# Designing a minibinder against ribosomal protein bL9

How can a small protein hold on to a surface crowded with carboxylates? Opposite charges attract, but charged groups are well solvated, and pairing them means giving up some of that water. Nonpolar surface is easier to bury, provided the shapes match. This was the problem posed by an acidic site on the large ribosomal subunit protein bL9 from the Parcubacteria group.

Target sequence: MKVILLKNVSNLGEENEIKEVAMGYARNFLFPQNLAIEATPQALAQLEEKKAKQEKEAEADLAAAEALAQKIDGESFEIKVKASGAGTLYAAIAPAKIVSILKAKGFSVRPNQIILKTAMKEVGEYEALIQLDHGLEAKVTLIVSTE

Starting binder, 72 residues: QKQRVRFKDGSELVVDKRPKNPIEMMFYRGPLSKPYLVRPNRSARLRLPGGIEVFARVDKNRNVTIEILKEQ

The predicted pose of the binder on its target:
């Protein structure tokens, strides 16, 4: 009998695939565990709708990530902190501080999305890499100066 | 036709070779599935569930090269 997989099933196939399987395997294993449904004409129509929705959602997520990357990439952000007369910061700037600066400018990111090549221990300019969805990245300049 | 990369933990990344823009790469780990999309003539460092990292390159002809950078 033909079934539509609802999830990835090891040694059978991936989500949304149509597979020919033994009737007993479907009725005793696949259906009771919600791993597949019978490939009726109605189920096949629902599968096409599900696939279209999933594709639309994934494309929207990519477009949102691309738009965010374009908006952030090449931007500069000033960080004013207390420093010694020699320009050494009393504490290195943590990713959480950078998140706060970005949030104040309307960019919502998490600390683990921020990659720094070097510790920000002195006044100066630094490049930070922001990791976005789908392997997209944006580069920002962080300008550290005295309050 | 599908291109597959299998990882040490039993997960896999499956490339949909249909002529689409963007190219879809579906990550599977047990019941988990997650799509990653890469446009032709682009490269991406994909950070996958389970501490796996790959470098995916999609050329202008939609040929996909995947290099495993990290597995935990």
């Amino acid at each position: 009998m033909k079934v539509i997989l609802l999830k990835n099933v090891s040694n059978l196939g991936e989500e949304n695939e149509i597979k020919e399987v033994a009737m007993g395997y479907a009725r005793n294993f696949l259906f009771p565990q919600n791993l597949a449904i019978e490939a009726t004409p109605q189920a096949l129509a629902q599968l096409e709708e599900k696939k279209a929705k999933q594709e639309k959602e994934a494309e929207a997520d990519l477009a949102a990530a691309e738009a965010l990357a374009q908006k952030i990439d090449g931007e500069s952000f000033e960080i004013k902190v207390k420093a010694s007369g020699a320009g050494t910061l009393y504490a290195a700037i943590a990713p959480a501080k950078i998140v706060s600066i970005l949030k104040a400018k309307g960019f919502s990111v998490r600390p683990n999305q921020i990659i720094l090549k070097t510790a920000m221990k002195e006044v100066g300019e630094y490049e930070a890499l922001i990791q976005l969805d789908h392997g997209l990245e944006a580069k920002v300049t962080l300008i550290v100066s005295t309050e | 036709q599908k291109q597959r990369v299998r990882f040490k933990d039993g997960s896999e990344l499956v490339v949909d070779k249909r002529p689409k823009n963007p190219i879809e790469m579906m990550f599977y780990r047990g019941p988990l599935s997650k799509p990653y999309l890469v446009r032709p003539n682009r490269s991406a460092r994909l950070r996958l569930p389970g501490g796996i990292e790959v470098f995916a390159r999609v050329d202008k002809n939609r040929n996909v090269t995947i290099e495993i950078l990290k597995e935990q």

All structures and outcomes here were computed, so statements about binding describe predicted interface quality, untested by experiment.

The target's site comprised a helical stretch from Lys51 to Glu66, loop residues Asn8, Glu14, Glu15 and His134, and nearby strand residues Gln131 and Gly135. Mutations were made only in the binder, and each mutant was compared with the best design so far.

## 1. Glu24Leu

Glu24Leu was expected to help binding. Neither side chain at this strand position made a lasting contact with the target, and the binder's Lys2 lost its salt bridge to target Glu17. The contacts therefore did not explain the gain, although removing a negative charge may suit an acidic partner. Leu24 was carried forward.

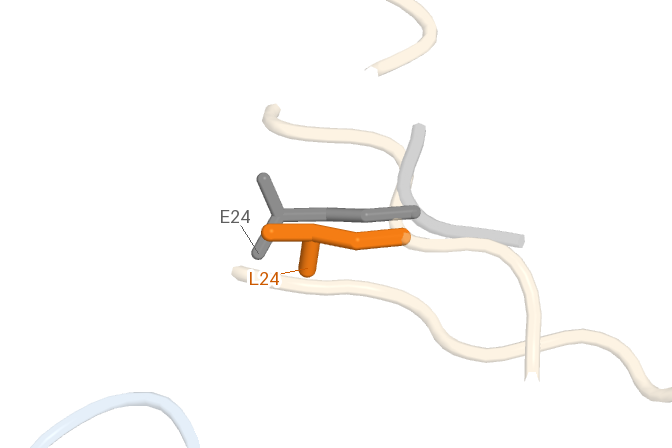
Glu24Leu, with the old side chain in gray and the new in orange; target residues, blue in these close-ups, are too distant to appear here. Each close-up shows one of several predicted models, with close polar atoms joined by dashes; the text goes by what most predictions agree on, which may be fewer bonds.

## 2. Asn21Gln, Arg39Lys and Arg47Lys

Together, Asn21Gln, Arg39Lys and Arg47Lys were expected to hurt greatly. In a binder loop, Arg39 had rested against target Leu62 and Glu66, forming a salt bridge with the latter; lysine kept only the bridge. Arg47 had lain against target Gln131 and hydrogen-bonded to it, whereas lysine merely brushed Gln131 and Asn112. Residue 21 grazed target Glu59 in both forms, and binder Tyr28 lost its packing with target Asn8.

Lysine preserves arginine's charge but lacks its broad, flat guanidinium group. That may have mattered, but no single mutation could be blamed.

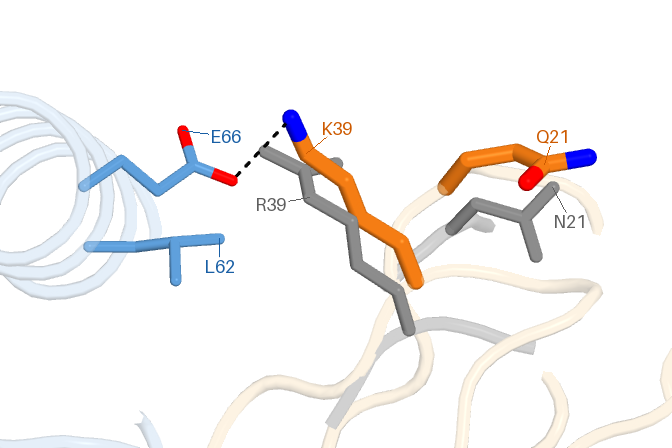
Arg39Lys and Asn21Gln, with target Leu62 and Glu66.

## 3. Tyr28Arg

Tyr28Arg was expected to hurt. The tyrosine, on a binder strand, had lain against target Asn8 and Glu14. Arginine exchanged this packing for a salt bridge to Glu14, and binder Ser33 lost its hydrogen bond to target Glu15. The new charge pair apparently did not repay those losses.

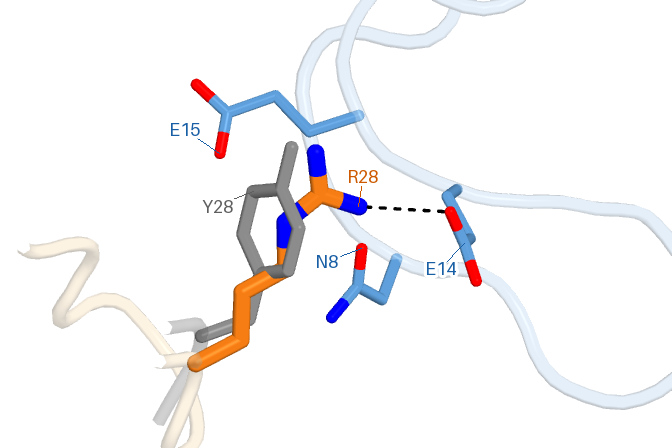
Tyr28Arg, with target Asn8, Glu14 and Glu15.

## 4. Pro31Ser

The loop mutation Pro31Ser was also expected to hurt. Proline had only skimmed target Lys7, and serine skimmed Lys7 and Glu15. However, the binder shifted, losing the Ser33 hydrogen bond to target Glu15 and the packing of Leu37 and Arg47 against target His134 and Gln131, respectively. Proline restricts the backbone, so it may have held the loop in a useful shape.

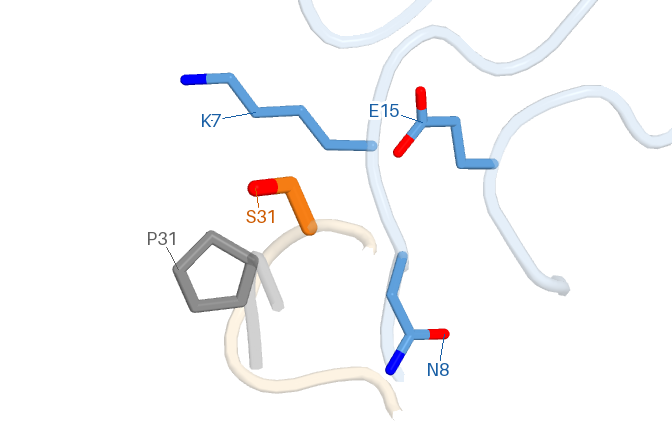
Pro31Ser, with target Lys7, Asn8 and Glu15.

## 5. Pro22Phe

With Pro22Phe, the change was expected to help. From this strand position, proline had reached only target Leu62, while phenylalanine spread across Ala58, Glu59 and Leu62. A large ring can cover both nonpolar side chains and the methylene groups of a glutamate, which probably favored it on this helix.

Nearby contacts rearranged. Binder Arg18 and Lys20 gave up salt bridges to target Glu55, which instead met Pro19 and formed a backbone hydrogen bond with Lys20. Binder Arg39 gained a bridge to target Glu59, while Ser33 lost its bond to Glu15. Phe22 joined Leu24 in the best design so far.

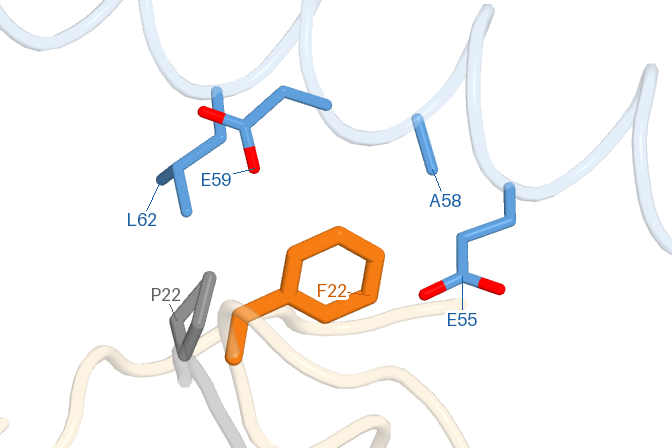
Pro22Phe, with target Glu55, Ala58, Glu59 and Leu62.

## 6. Asn21Lys, Phe22Ile and Arg45Gln

The combination of Asn21Lys, Phe22Ile and Arg45Gln was expected to hurt severely. The mutant could not be placed reliably on the target, so its contacts were unknown. Asn21 and Arg45 had only lightly touched target Glu59 and Gly135, respectively. Losing the Phe22 ring from the helix was one plausible cause, but the other mutations could not be excluded.

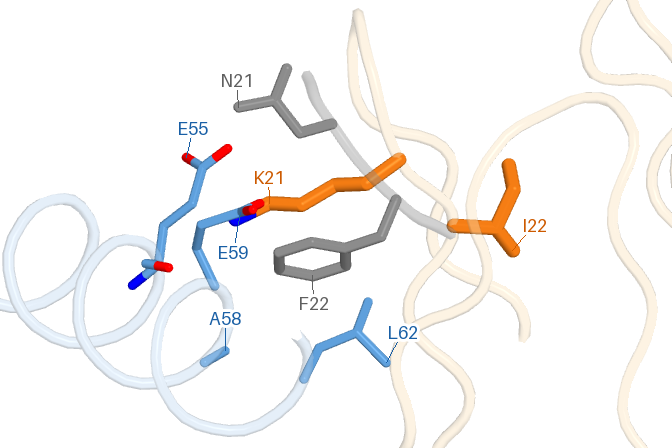
Phe22Ile and Asn21Lys, overlaid on the earlier design's pose, with target Glu55, Ala58, Glu59 and Leu62.

## 7. Pro19Ala, Ser33Lys and Pro35Tyr

Pro19Ala, Ser33Lys and Pro35Tyr were jointly expected to help. Ala19 stayed against target Glu55, as proline had, and Lys33 brushed target Glu15 where serine no longer had a stable contact. At strand position 35, proline had scarcely reached target His134. Tyrosine settled against His134 and Asp61 and hydrogen-bonded to Asp61, using both its ring and its polar character.

Elsewhere, binder Asp16 replaced Glu12 as the like charge near target Glu14, binder Arg18 was no longer close to target Lys51, and the Lys20 backbone bond disappeared. All three mutations were kept, though this mutant alone could not divide the credit.

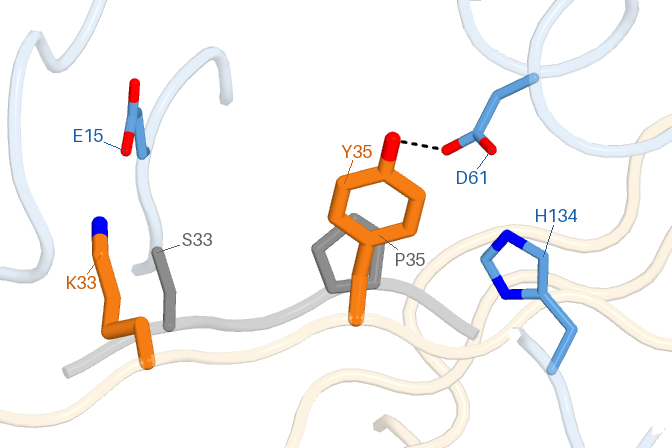
Pro35Tyr and Ser33Lys, with target Glu15, Asp61 and His134.

## 8. Tyr35Pro

The reversion Tyr35Pro was expected to hurt. Proline again made only glancing contact with target His134, and the packing and hydrogen bond with Asp61 were gone. Because Ala19 and Lys33 remained, this comparison isolated a contribution from Tyr35, which was retained.

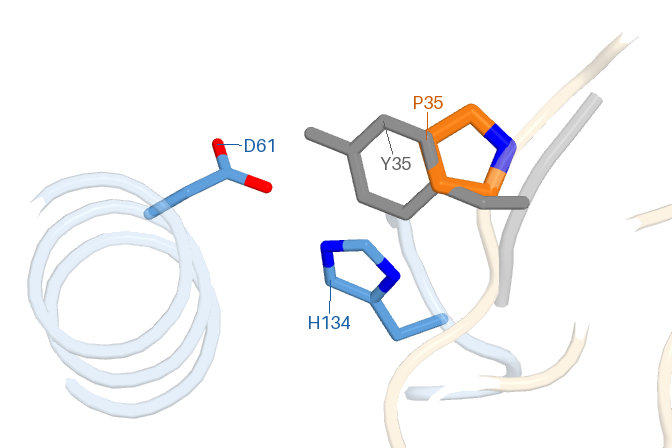
Tyr35Pro, with target Asp61 and His134.

## 9. Tyr28Pro, Leu37Gly and Leu46Ile

Introducing Tyr28Pro, Leu37Gly and Leu46Ile was expected to hurt a great deal, and no trustworthy complex emerged. Leu37 had nestled among target Ala58, Leu62 and His134, with a backbone hydrogen bond to His134. Leu46 had also rested against His134, while Tyr28 by now only grazed target Asn8. Glycine removes a side chain entirely, and proline can disrupt a strand, so either lost packing or a disturbed fold might have been responsible.

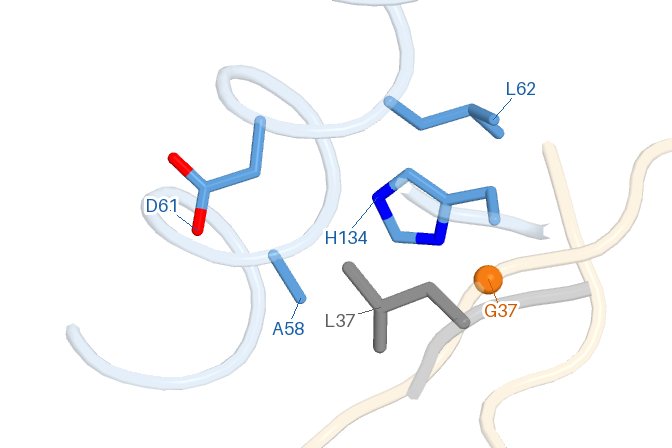
Leu37Gly, with target Ala58, Asp61, Leu62 and His134.

## 10. Tyr28Arg

Tried in this newer background, Tyr28Arg was expected to make little difference. Arginine again formed a salt bridge with target Glu14, but the tyrosine it replaced had only a faint contact with Asn8. Compared with mutant 3, there was probably less to lose. The bridge still brought no clear gain, and Tyr28 stayed.

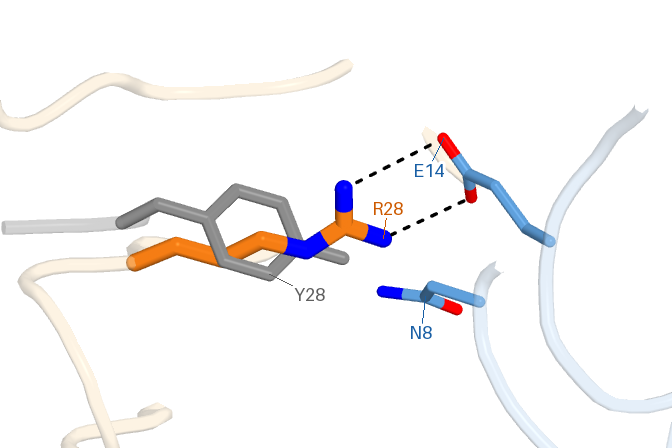
Tyr28Arg, with target Asn8 and Glu14.

## 11. Asn21Arg, Met25His and Lys33Glu

Asn21Arg, Met25His and Lys33Glu together were expected to hurt badly. The binder's placement became too uncertain to read contacts. Previously, Asn21 and Lys33 had brushed target Glu59 and Glu15, respectively, and Met25 had no regular partner. Glu33 might have repelled Glu15, but these marginal contacts did not identify a cause.

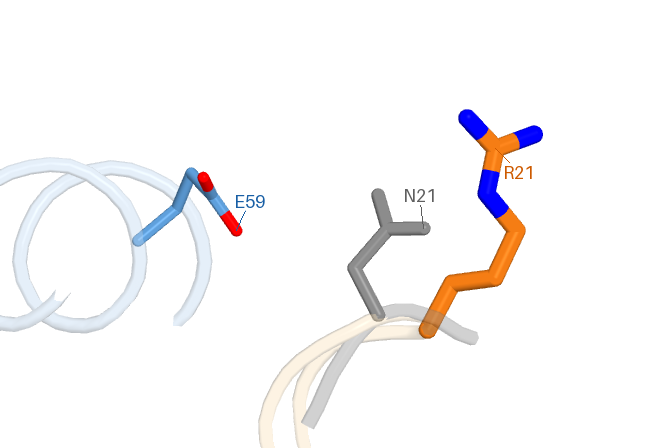
Asn21Arg, overlaid on the earlier design's pose, with target Glu59.

## 12. Asn21Val

On its own, Asn21Val was expected to hurt greatly. Valine lost asparagine's slight contact with target Glu59, the binder moved, and its Arg39 no longer bridged to Glu59. Binder Asp16 also left the vicinity of target Glu14.

So faint a contact could hardly explain so large an effect. Asparagine can adopt backbone conformations that most residues disfavor, and it may have shaped the loop just before Phe22. That would also fit the poor results with glutamine, lysine and arginine here, although those came with other mutations.

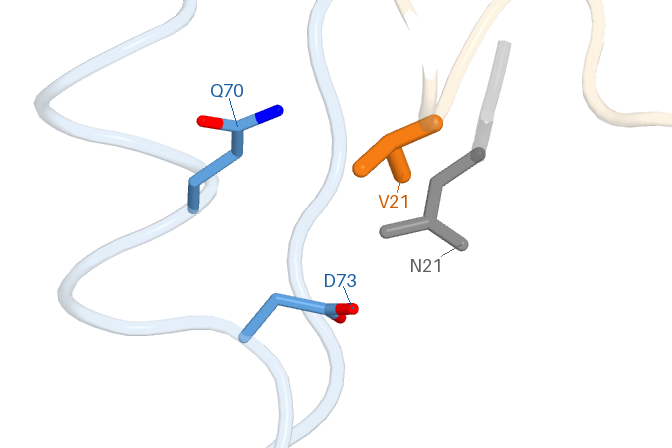
Asn21Val, with the old binder overlaid on the new pose, near target Gln70 and Asp73.

## 13. Met25Phe

Met25Phe was expected neither to help nor to hurt appreciably. Neither residue engaged the target consistently from this strand position. Unlike the ring at position 22, this one apparently had no target surface to cover, and Met25 stayed.

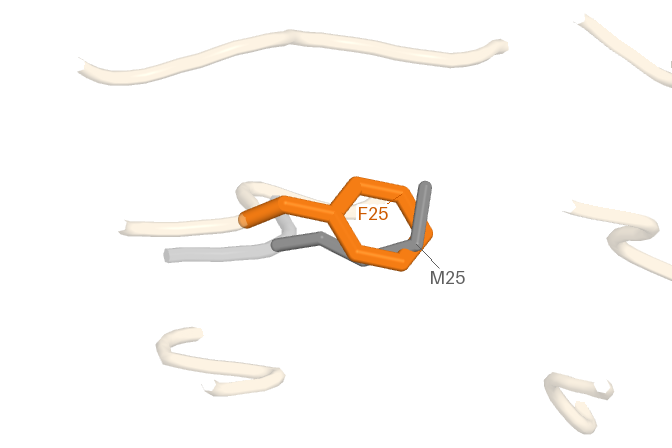
Met25Phe, with no target residue near enough to show.

## 14. Arg29Ser

Arg29Ser was expected to leave binding much as it was. Neither arginine nor serine had a persistent target contact, suggesting that this positive charge added little despite the acidic site. The mutation was not kept.

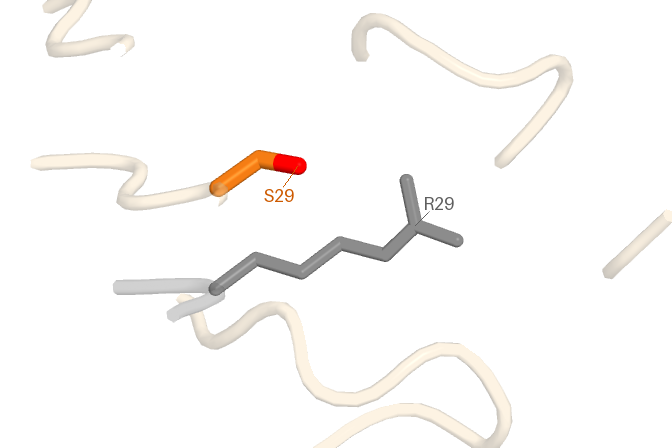
Arg29Ser, with no target residue in range.

## 15. Val38Ile

Little change was expected from Val38Ile. Although flanked by the interface residues Leu37 and Arg39, neither side chain held a contact with the target. Binder Ala44 gained packing against target Gly135, without evident benefit, and Val38 remained.

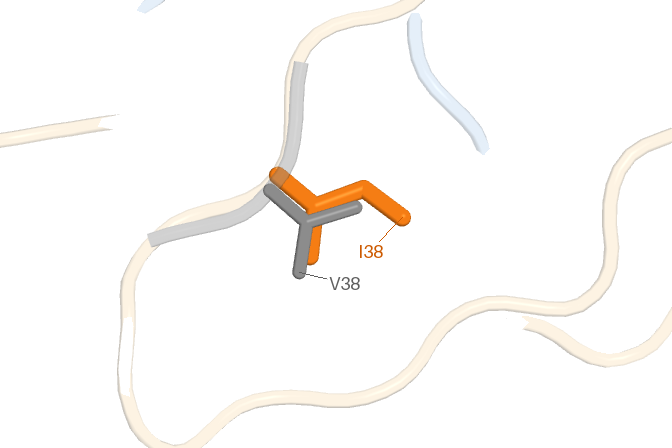
Val38Ile, with no target residue close enough to draw.

## 16. Asn21Arg, Met25Lys and Tyr35Arg

The set of Asn21Arg, Met25Lys and Tyr35Arg was expected to hurt severely, leaving no dependable model of the complex. Met25 had lacked a target partner, but the mutant also gave up Asn21, near target Glu59, and the tyrosine that engaged Asp61 and His134. Replacing either of those alone, with other residues, had been unfavorable. The added positive charge did not rescue this combination.

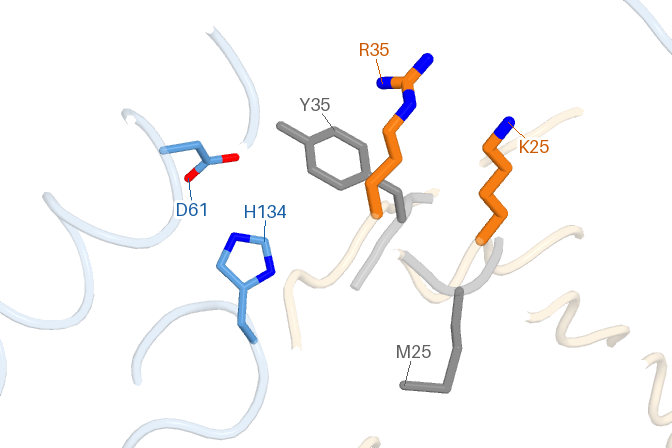
Tyr35Arg and Met25Lys, overlaid on the earlier design's pose, with target Asp61 and His134.

## The resulting design

Mutant 7 was the best overall, carrying Pro19Ala, Pro22Phe, Glu24Leu, Ser33Lys and Pro35Tyr. Its interface was modelled confidently, and its predicted binding was far better than that of the starting design.

Final sequence: QKQRVRFKDGSELVVDKRAKNFILMMFYRGPLKKYYLVRPNRSARLRLPGGIEVFARVDKNRNVTIEILKEQ

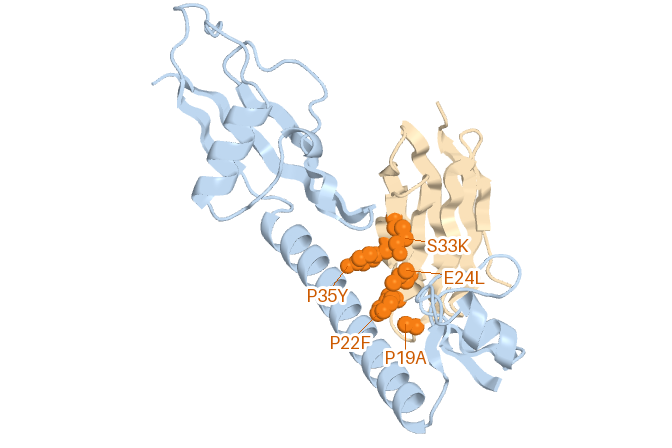
The final complex, with the target in pale blue, the binder in pale orange and the side chains changed from the start as orange spheres.

## What this target wants from a binder

The predictions favored aromatic and nonpolar coverage of the target's helix and His134. In the final model, binder Phe22 covered target Glu55, Ala58 and Glu59, while Tyr35 lay against Asp61 and His134 and hydrogen-bonded to Asp61. Single mutations supported both aromatic residues over proline. Leu37 contacted target Ala58, Leu62 and His134, and Leu46 also met His134, though neither leucine was tested alone.

Basic residues complemented this patch: binder Lys2 and Arg4 paired with target Glu14, and Arg39 paired with Glu59 and Glu66 while resting against Leu62. Arg47 lay against target Gln131.

The predictions also favored leucine over glutamate at position 24, and keeping Asn21 and Pro31, perhaps for backbone shape. They argued against stripping side chains from the central patch, trading established packing for a salt bridge, or assuming that a residue with little target contact was free to change.